# Editing a minibinder against profilin

The target was profilin from Hymenostomatida, a member of a family of small actin-binding proteins.

Target sequence: MSGWDQYVQYLTANQQVEYGLILGKTDGTIWASNVGLTTLYNNYQIDVEGQKANVNETANLLAAMNNNGVPTDPLCGIRIMNQKYYTVKYDADSQVWYLKKDHGGACIAITNQALVIGTFDITKKQQNGVAQNPGQVNKVVESLAATLKQAGY

The site lay across profilin's strands, including Tyr86, Val88, Lys89, Tyr98, Lys100 and Phe120, bordered by loops and by a helix carrying Pro134 and Glu142. The binder was a 70-residue helical protein that faced this surface mainly with helices 3 and 4.

Starting binder sequence: RLAAALDEWRRRLRAGDPEMLAYLGSGEHVADVHALLNADDVTERDEEEFLRELAPINAEYDRLKRERAQ

This is the structural model for those sequences.
């Protein structure tokens, strides 16, 4: 078990997140996650009101990160694990990015070398029976990012 | 209810209301966005429209923050 895998265990503890991922900031590859993949989904087709488009989740996420949270591909938008997100707030000073999806959301904390991502869905429950929620996910993502920054990442 | 929240945020932001600036700057509105959009009577279309309209509010806040820092 890598040290990155242990960080993901912190994110996913008690089923507090739906997806917990740590991505390399430069290329968006998954260093560790609870999804068992080495990349996000980078090649699939969608149909948006009769318009066909190919989705590269990694490219669109990194481009939006570098554009203050604003998608550069408005048709595909920002997608993580085949779900569309909208930016609620991109805080360049704290380097935390808050997103909303239908009945859920995500928090992405940006460090020197990594993206720390936690997603949640309010229809899913934590181990204690409480629904997944933005407050818990924001807290755990931001805490891990602070730890990584202190360790030089 | 969604449109009213956006109109109020725009009005207070344009007025330079210090409480509104602190609200947006702290990110306190993030929790309120989730509470508003997860209500039972909110459709996916309502959510998309709200979030599309929130973007220029965030952009205006960022512009005002840069002006104050100069």
């Amino acid at each position: 078990m890598s040290g990155w895998d242990q960080y993901v265990q912190y994110l996913t503890a008690n089923q507090q997140v739906e997806y917990g991922l740590i991505l390399g900031k430069t290329d968006g590859t998954i260093w560790a996650s609870n999804v068992g993949l080495t990349t996000l989904y980078n090649n699939y087709q969608i149909d948006v009101e009769g318009q066909k488009a190919n989705v590269n989740e990694t490219a669109n996420l990194l481009a939006a990160m570098n554009n203050n949270g604003v998608p550069t591909d408005p048709l595909c938008g920002i997608r993580i694990m085949n779900q569309k997100y909208y930016t609620v707030k991109y805080d360049a000073d704290s380097q935390v990015w808050y997103l909303k999806k239908d009945h859920g959301g995500a928090c992405i904390a940006i460090t020197n070398q990594a993206l720390v991502i936690g997603t949640f869905d309010i229809t899913k429950k934590q181990q204690n029976g409480v629904a997944q929620n933005p407050g818990q996910v924001n807290k755990v993502v931001e805490s891990l990012a602070a730890t990584l920054k202190q360790a030089g990442y | 209810r969604l449109a009213a929240a956006l109109d109020e945020w725009r009005r207070r932001l344009r007025a330079g209301d210090p409480e509104m600036l602190a609200y947006l700057g702290s990110g306190e509105h993030v929790a309120d966005v989730h509470a508003l959009l997860n209500a039972d009577d909110v459709t996916e279309r309502d959510e998309e429209e709200f979030l599309r309209e929130l973007a220029p509010i965030n952009a205006e806040y960022d512009r005002l923050k840069r002006e104050r820092a100069q």

All structures and outcomes here were computational predictions, untested by experiment. Each trial edited the working design, the best one so far, and was compared with it.

## Trial 1: H34Q, N38F

H34Q and N38F changed two residues in binder helix 3. His34 had rested against target Lys100, Phe120 and Pro134, while Asn38 had hydrogen-bonded to target Lys100 and touched Ile122. The pair was predicted to impair binding severely. No reliable bound arrangement emerged, so neither edit could be singled out.

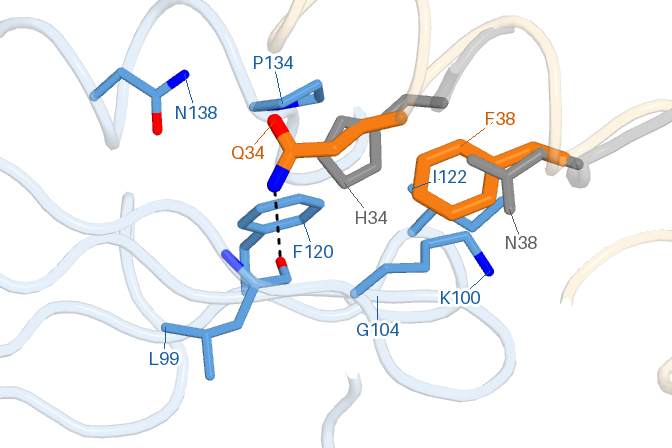
H34Q and N38F near target Lys100, Phe120, Ile122 and Pro134, with old side chains gray, new ones orange and target residues blue. Dashes in these pictures mark polar contacts in a single prediction; the discussion ignores those that don't recur across predictions.

## Trial 2: N38L

N38L alone replaced the binder amide that hydrogen-bonded to target Lys100 and lay against Ile122. This was predicted to impair binding greatly. Leucine kept the Ile122 contact but could not form the hydrogen bond, suggesting that the lysine's charged tip needed a polar partner here.

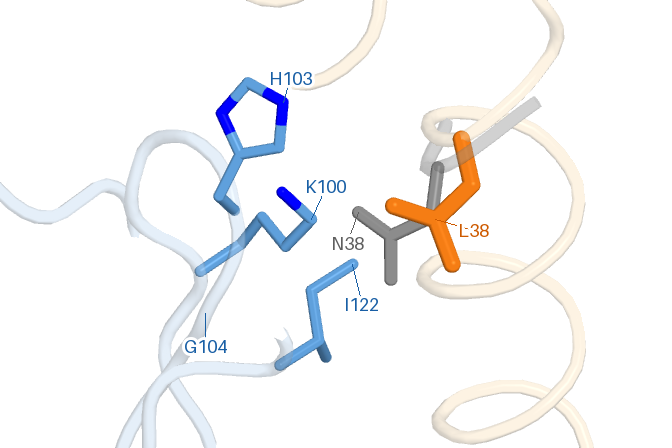
N38L beside target Lys100 and Ile122.

## Trial 3: G27K, N38D

In binder helix 3, G27K replaced a glycine that only grazed target Lys89, and N38D put a negative charge on the partner of target Lys100. Together they were predicted to improve binding, and both entered the working design.

Lys27 lay against target Tyr98 and formed a salt bridge with Glu142. Asp38 formed another with target Lys100 while still touching Ile122, though binder His29 loosened from target Lys89. The two complementary charge pairs probably explained the gain, but their shares could not be separated.

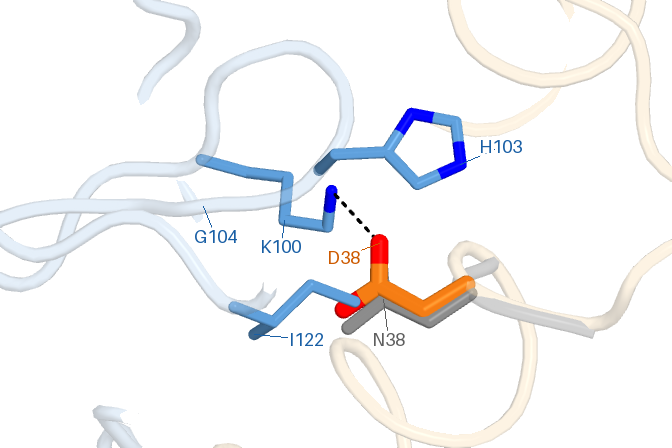
N38D with target Lys100, His103 and Ile122.

## Trial 4: E48D

E48D shortened an acidic side chain in binder helix 4 that leaned on target Tyr86. The edit was predicted to impair binding and was dropped. Asp48 still met Tyr86, while binder Lys27 lost its contact with target Tyr98. The shorter chain may have covered Tyr86 less well, but the contacts gave no clear explanation.

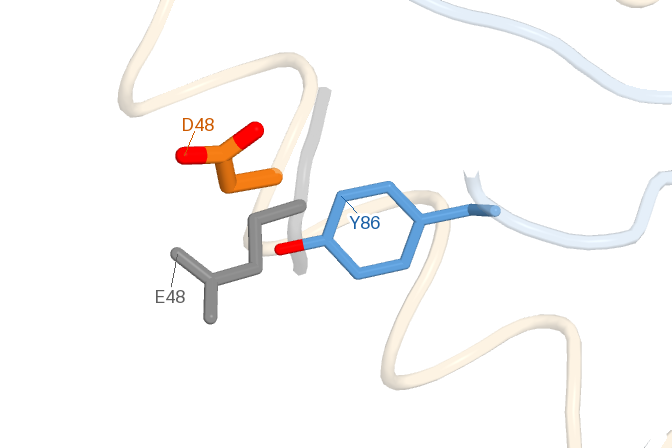
E48D next to target Tyr86.

## Trial 5: H29F

Binder His29, in helix 3, now only brushed target Lys89. Replacing it through H29F was predicted to improve binding, and the edit was carried forward. Phe29 settled against Lys89, although binder Lys27 lost contact with target Tyr98. A nonpolar ring plausibly suited the hydrocarbon stem of the target lysine.

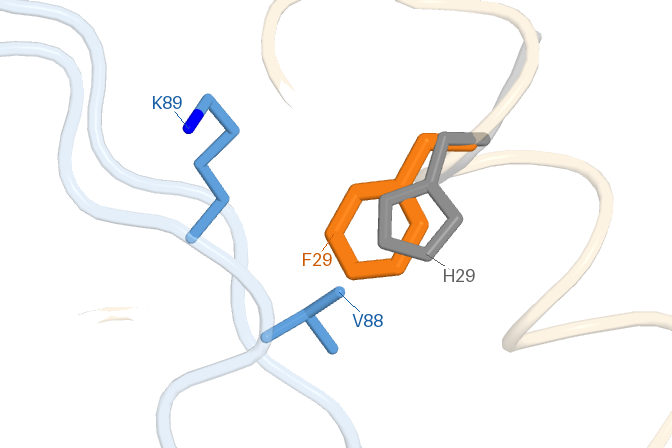
H29F with target Val88 and Lys89.

## Trial 6: L37Y

L37Y put an aromatic ring in binder helix 3 where leucine had pressed against target Lys100. The substitution was predicted to impair binding sharply, and the binder could no longer be placed with confidence. Tyrosine may have been too bulky for the space beside the lysine.

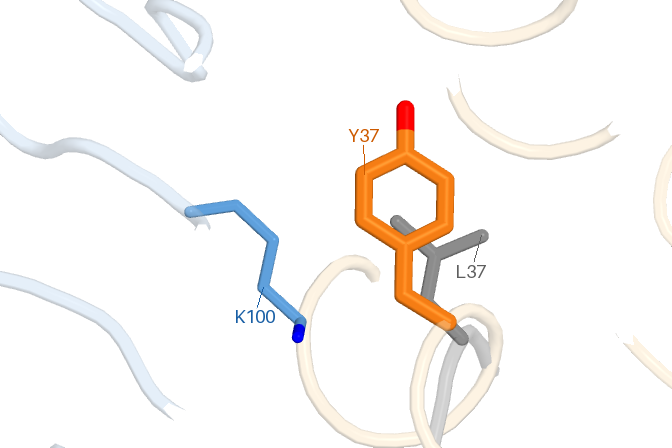
L37Y beside target Lys100.

## Trial 7: L24Y, E44H, L54M

L24Y changed a binder helix 2 residue with a backbone hydrogen bond to target Lys89. In helix 4, E44H removed an acid lying against the like-charged target Asp102, and L54M replaced a leucine on target Val88. The combination was predicted to impair binding.

Tyr24 and Met54 kept the old contacts, His44 hydrogen-bonded to Asp102, and binder Lys65 gained a salt bridge with target Asp91. However, binder Phe29 and Val30 came away from target Lys89 and Val88, respectively. That lost packing may have outweighed the polar gains.

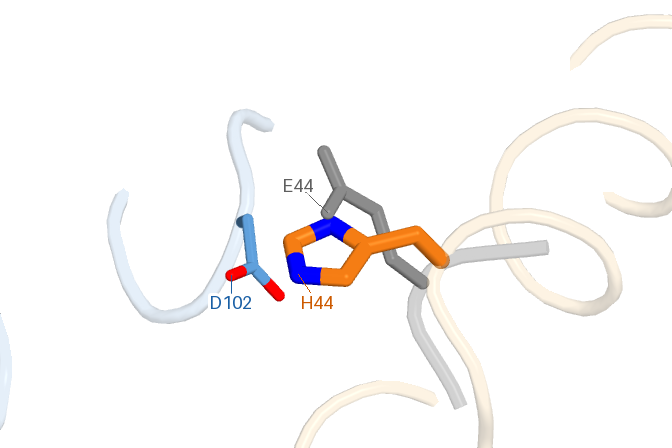
E44H next to target Asp102.

## Trial 8: K27I, V30I, E48Y

K27I replaced the binder lysine paired with target Glu142, V30I enlarged a valine on target Val88 and Tyr98, and E48Y replaced the glutamate on target Tyr86. These edits were predicted to impair binding.

Ile27 found no lasting partner, Ile30 touched target Lys89 and Tyr98 but not Val88, and Tyr48 scarcely reached Tyr86. Binder Phe29 also left Lys89. New contacts elsewhere, including binder Asp38 with target His103, apparently did not compensate.

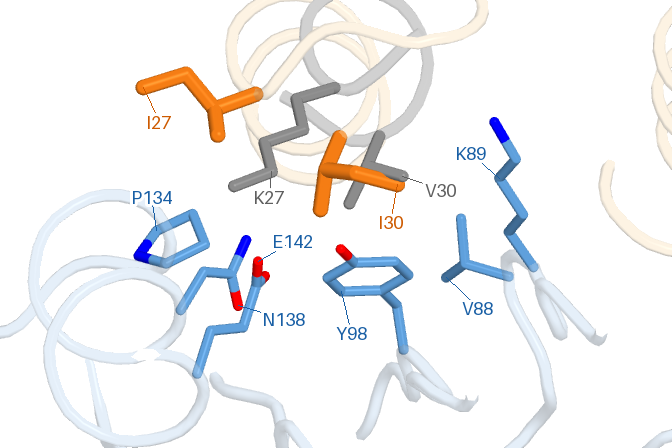
V30I and K27I among target Val88, Lys89, Tyr98 and Glu142.

## Trial 9: H34Q, D38M

H34Q removed the binder ring nestled among target Lys100, Phe120 and Pro134, while D38M removed an acid paired with Lys100. The two were predicted to impair binding heavily. Gln34 retained only Pro134. Met38 spread over all three target residues and Ile122, but without a salt bridge. Added nonpolar contact seemed a poor substitute for the ring and the charge pair.

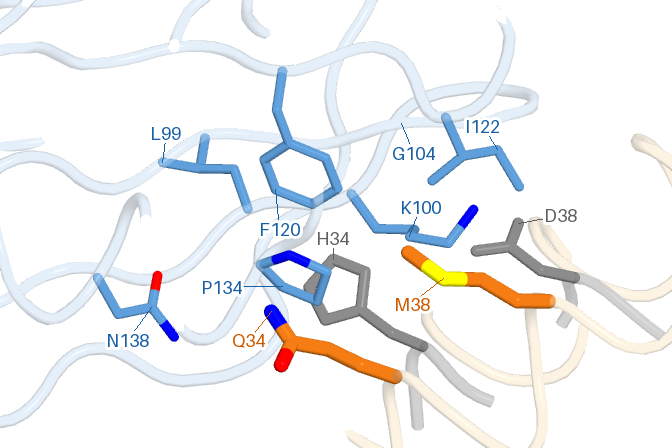
D38M and H34Q with target Lys100, Phe120, Ile122 and Pro134.

## Trial 10: K27W, E47R

K27W replaced the binder's partner for target Glu142. E47R reversed the charge of a helix 4 residue that paired with target Lys100 but sat near Asp102. Jointly, they were predicted to impair binding. Trp27 rested on target Asn138, Arg47 paired with Asp102, and binder Val30 lost target Val88. Trading two salt bridges for one was a likely cost.

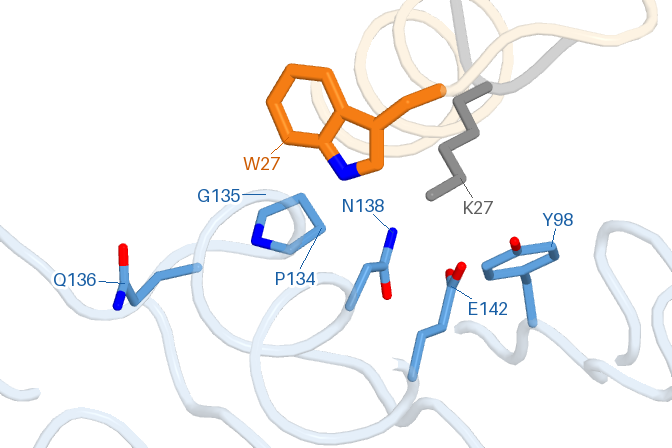
K27W near target Tyr98, Asn138 and Glu142.

## Trial 11: K65Q

K65Q neutralized a lysine late in binder helix 4 that formed a salt bridge with target Asp93. Predicted binding was essentially unchanged, and the working design kept lysine. Gln65 made no persistent contact, so the bridge probably contributed little, as is common for charge pairs exposed to water.

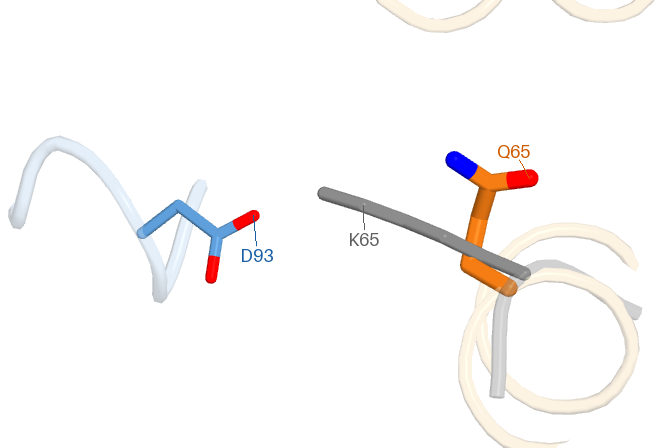
K65Q beside target Asp93.

## Trial 12: H34V

H34V placed a small branched side chain where binder His34 met target Lys100, Phe120 and Pro134. On its own, it was predicted to impair binding severely. Val34 touched the same three residues, so the identity of its partners did not explain the loss. Valine perhaps filled the space less completely than a flat ring, and it also tends to favor helices less.

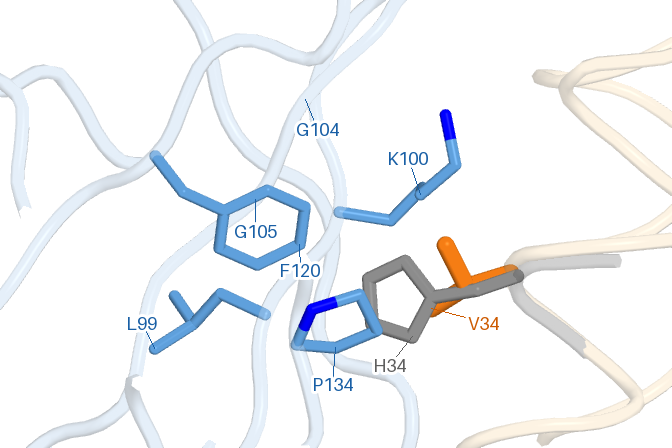
H34V among target Lys100, Phe120 and Pro134.

## Trial 13: V30E, E44Y, N58Q

V30E added charge where the binder touched target Val88 and Tyr98. E44Y replaced the acid beside target Asp102, and N58Q lengthened a helix 4 amide hydrogen-bonded to the backbone of target Val88. The set was predicted to impair binding greatly and yielded no dependable complex. Burying glutamate against nonpolar surface was one plausible cause, though no edit was tested alone.

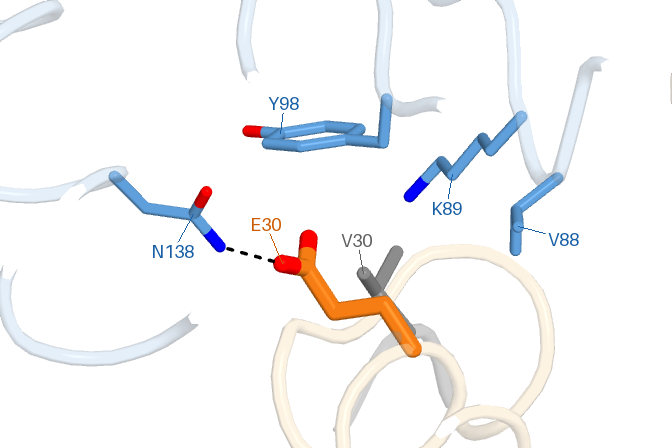
V30E with target Val88, Lys89 and Tyr98.

## Trial 14: L24F, L51D, L54M

Three binder leucines changed: L24F at the backbone hydrogen bond to target Lys89, L51D against target Tyr86 and Lys100, and L54M against target Val88. This was predicted to impair binding by a wide margin.

Asp51 kept only Tyr86, while Phe24 and Met54 made just glancing contacts. Binder Glu48 also came near the like-charged target Glu49. Weakened nonpolar packing along the target's strands probably contributed.

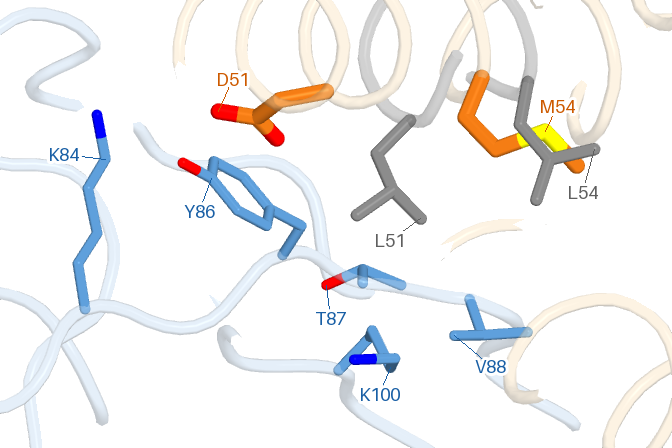
L51D and L54M near target Tyr86, Thr87, Val88 and Lys100.

## Trial 15: L51K

L51K changed only the binder leucine spanning target Tyr86 and Lys100. The single edit was predicted to impair binding strongly. Lys51 touched Tyr86 but not Lys100, and binder Val30 lost target Val88. Both charges had now fared badly at position 51, suggesting a need for a nonpolar side chain, although aspartate had come with other edits.

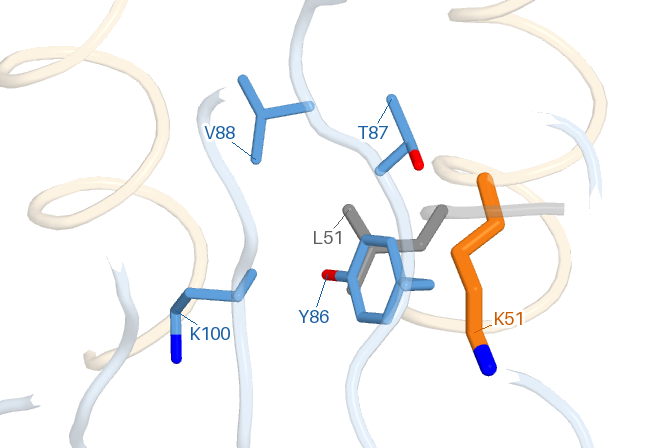
L51K with target Tyr86, Val88 and Lys100.

## Trial 16: W9Y, A31L, A39P

W9Y in helix 1, A31L in helix 3 and A39P in the following loop changed binder residues that had no consistent target contact. The trio was predicted to improve binding, and all three joined the working design.

Leu31 reached target Pro134, whereas Tyr9 and Pro39 stayed off the interface. Binder Asp38 gained a backbone hydrogen bond with target His103, and binder Asn58 a hydrogen bond to target Lys89. Leucine may have extended the nonpolar patch and proline may have stiffened the loop, but neither effect was isolated.

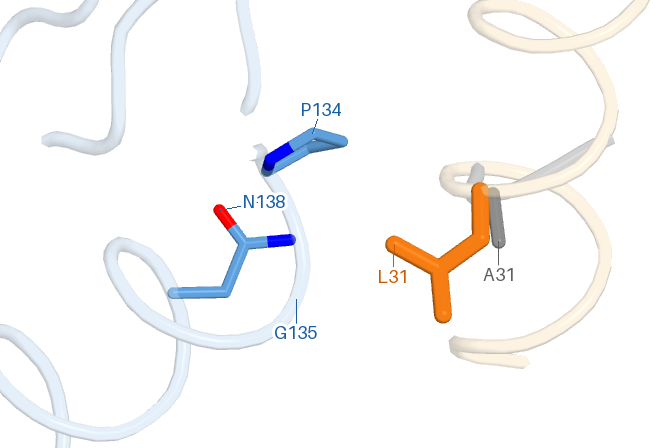
A31L near target Pro134, Gly135 and Asn138.

## Trial 17: K27G, H34F, E47I

K27G and E47I removed binder side chains paired with target Glu142 and Lys100, respectively. H34F exchanged the ring lying against target Lys100, Phe120 and Pro134. Binding was predicted to stay about the same, so the edits were not kept.

Phe34 held those three contacts and added target Val88 and Leu99. Ile47 lay against Lys100, and Gly27 had no stable partner. Broader packing may have offset the two lost salt bridges, consistent with position 34 favoring a ring.

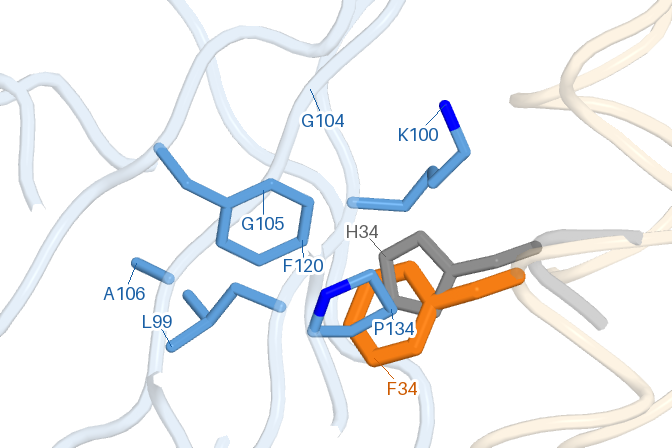
H34F among target Leu99, Lys100, Phe120 and Pro134.

## The final design: W9Y, G27K, H29F, A31L, N38D, A39P

The best design came from trial 16 and included the edits from trials 3 and 5. Together these were predicted to improve binding greatly over the start, and the interface was modelled with confidence.

Final binder sequence: RLAAALDEYRRRLRAGDPEMLAYLGSKEFVLDVHALLDPDDVTERDEEEFLRELAPINAEYDRLKRERAQ

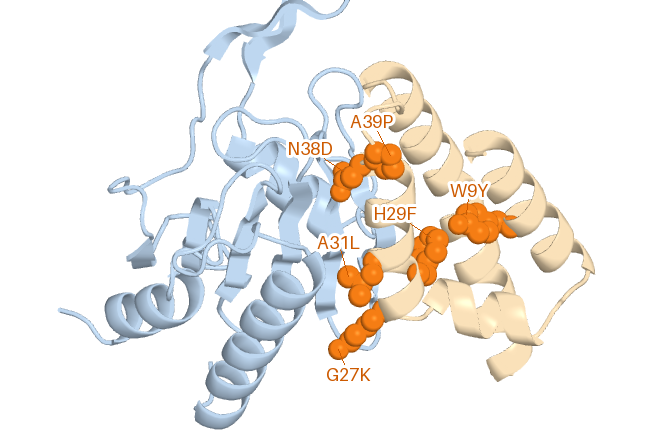
The final complex, with the target pale blue, the binder pale orange and side chains that differ from the start as orange spheres.

## What this target wants from a binder

The predictions favored surrounding target Lys100 with partners for both its tip and its stem. Binder Asp38 and Glu47 supplied negative charge, Leu37 and Leu51 supplied nonpolar contact, and a ring at position 34 also reached target Phe120 and Pro134. Histidine served there, and phenylalanine was tolerated alongside other edits.

Around that center, the favored design placed nonpolar binder residues Val30, Val33 and Leu54 on target Val88, Phe29 on target Lys89, and Leu31 on target Pro134. Binder Asn58 hydrogen-bonded to the target's strand, Lys27 paired with target Glu142, and glutamate was preferred to aspartate at binder position 48, against target Tyr86. The salt bridge from binder Lys65 appeared dispensable.

On the binder, the predictions argued against a nonpolar residue at 38, valine at 34, tyrosine at 37 and charge at 51. Glutamine at 34 and glutamate at 30 also looked unfavorable, though both were tried only in combination.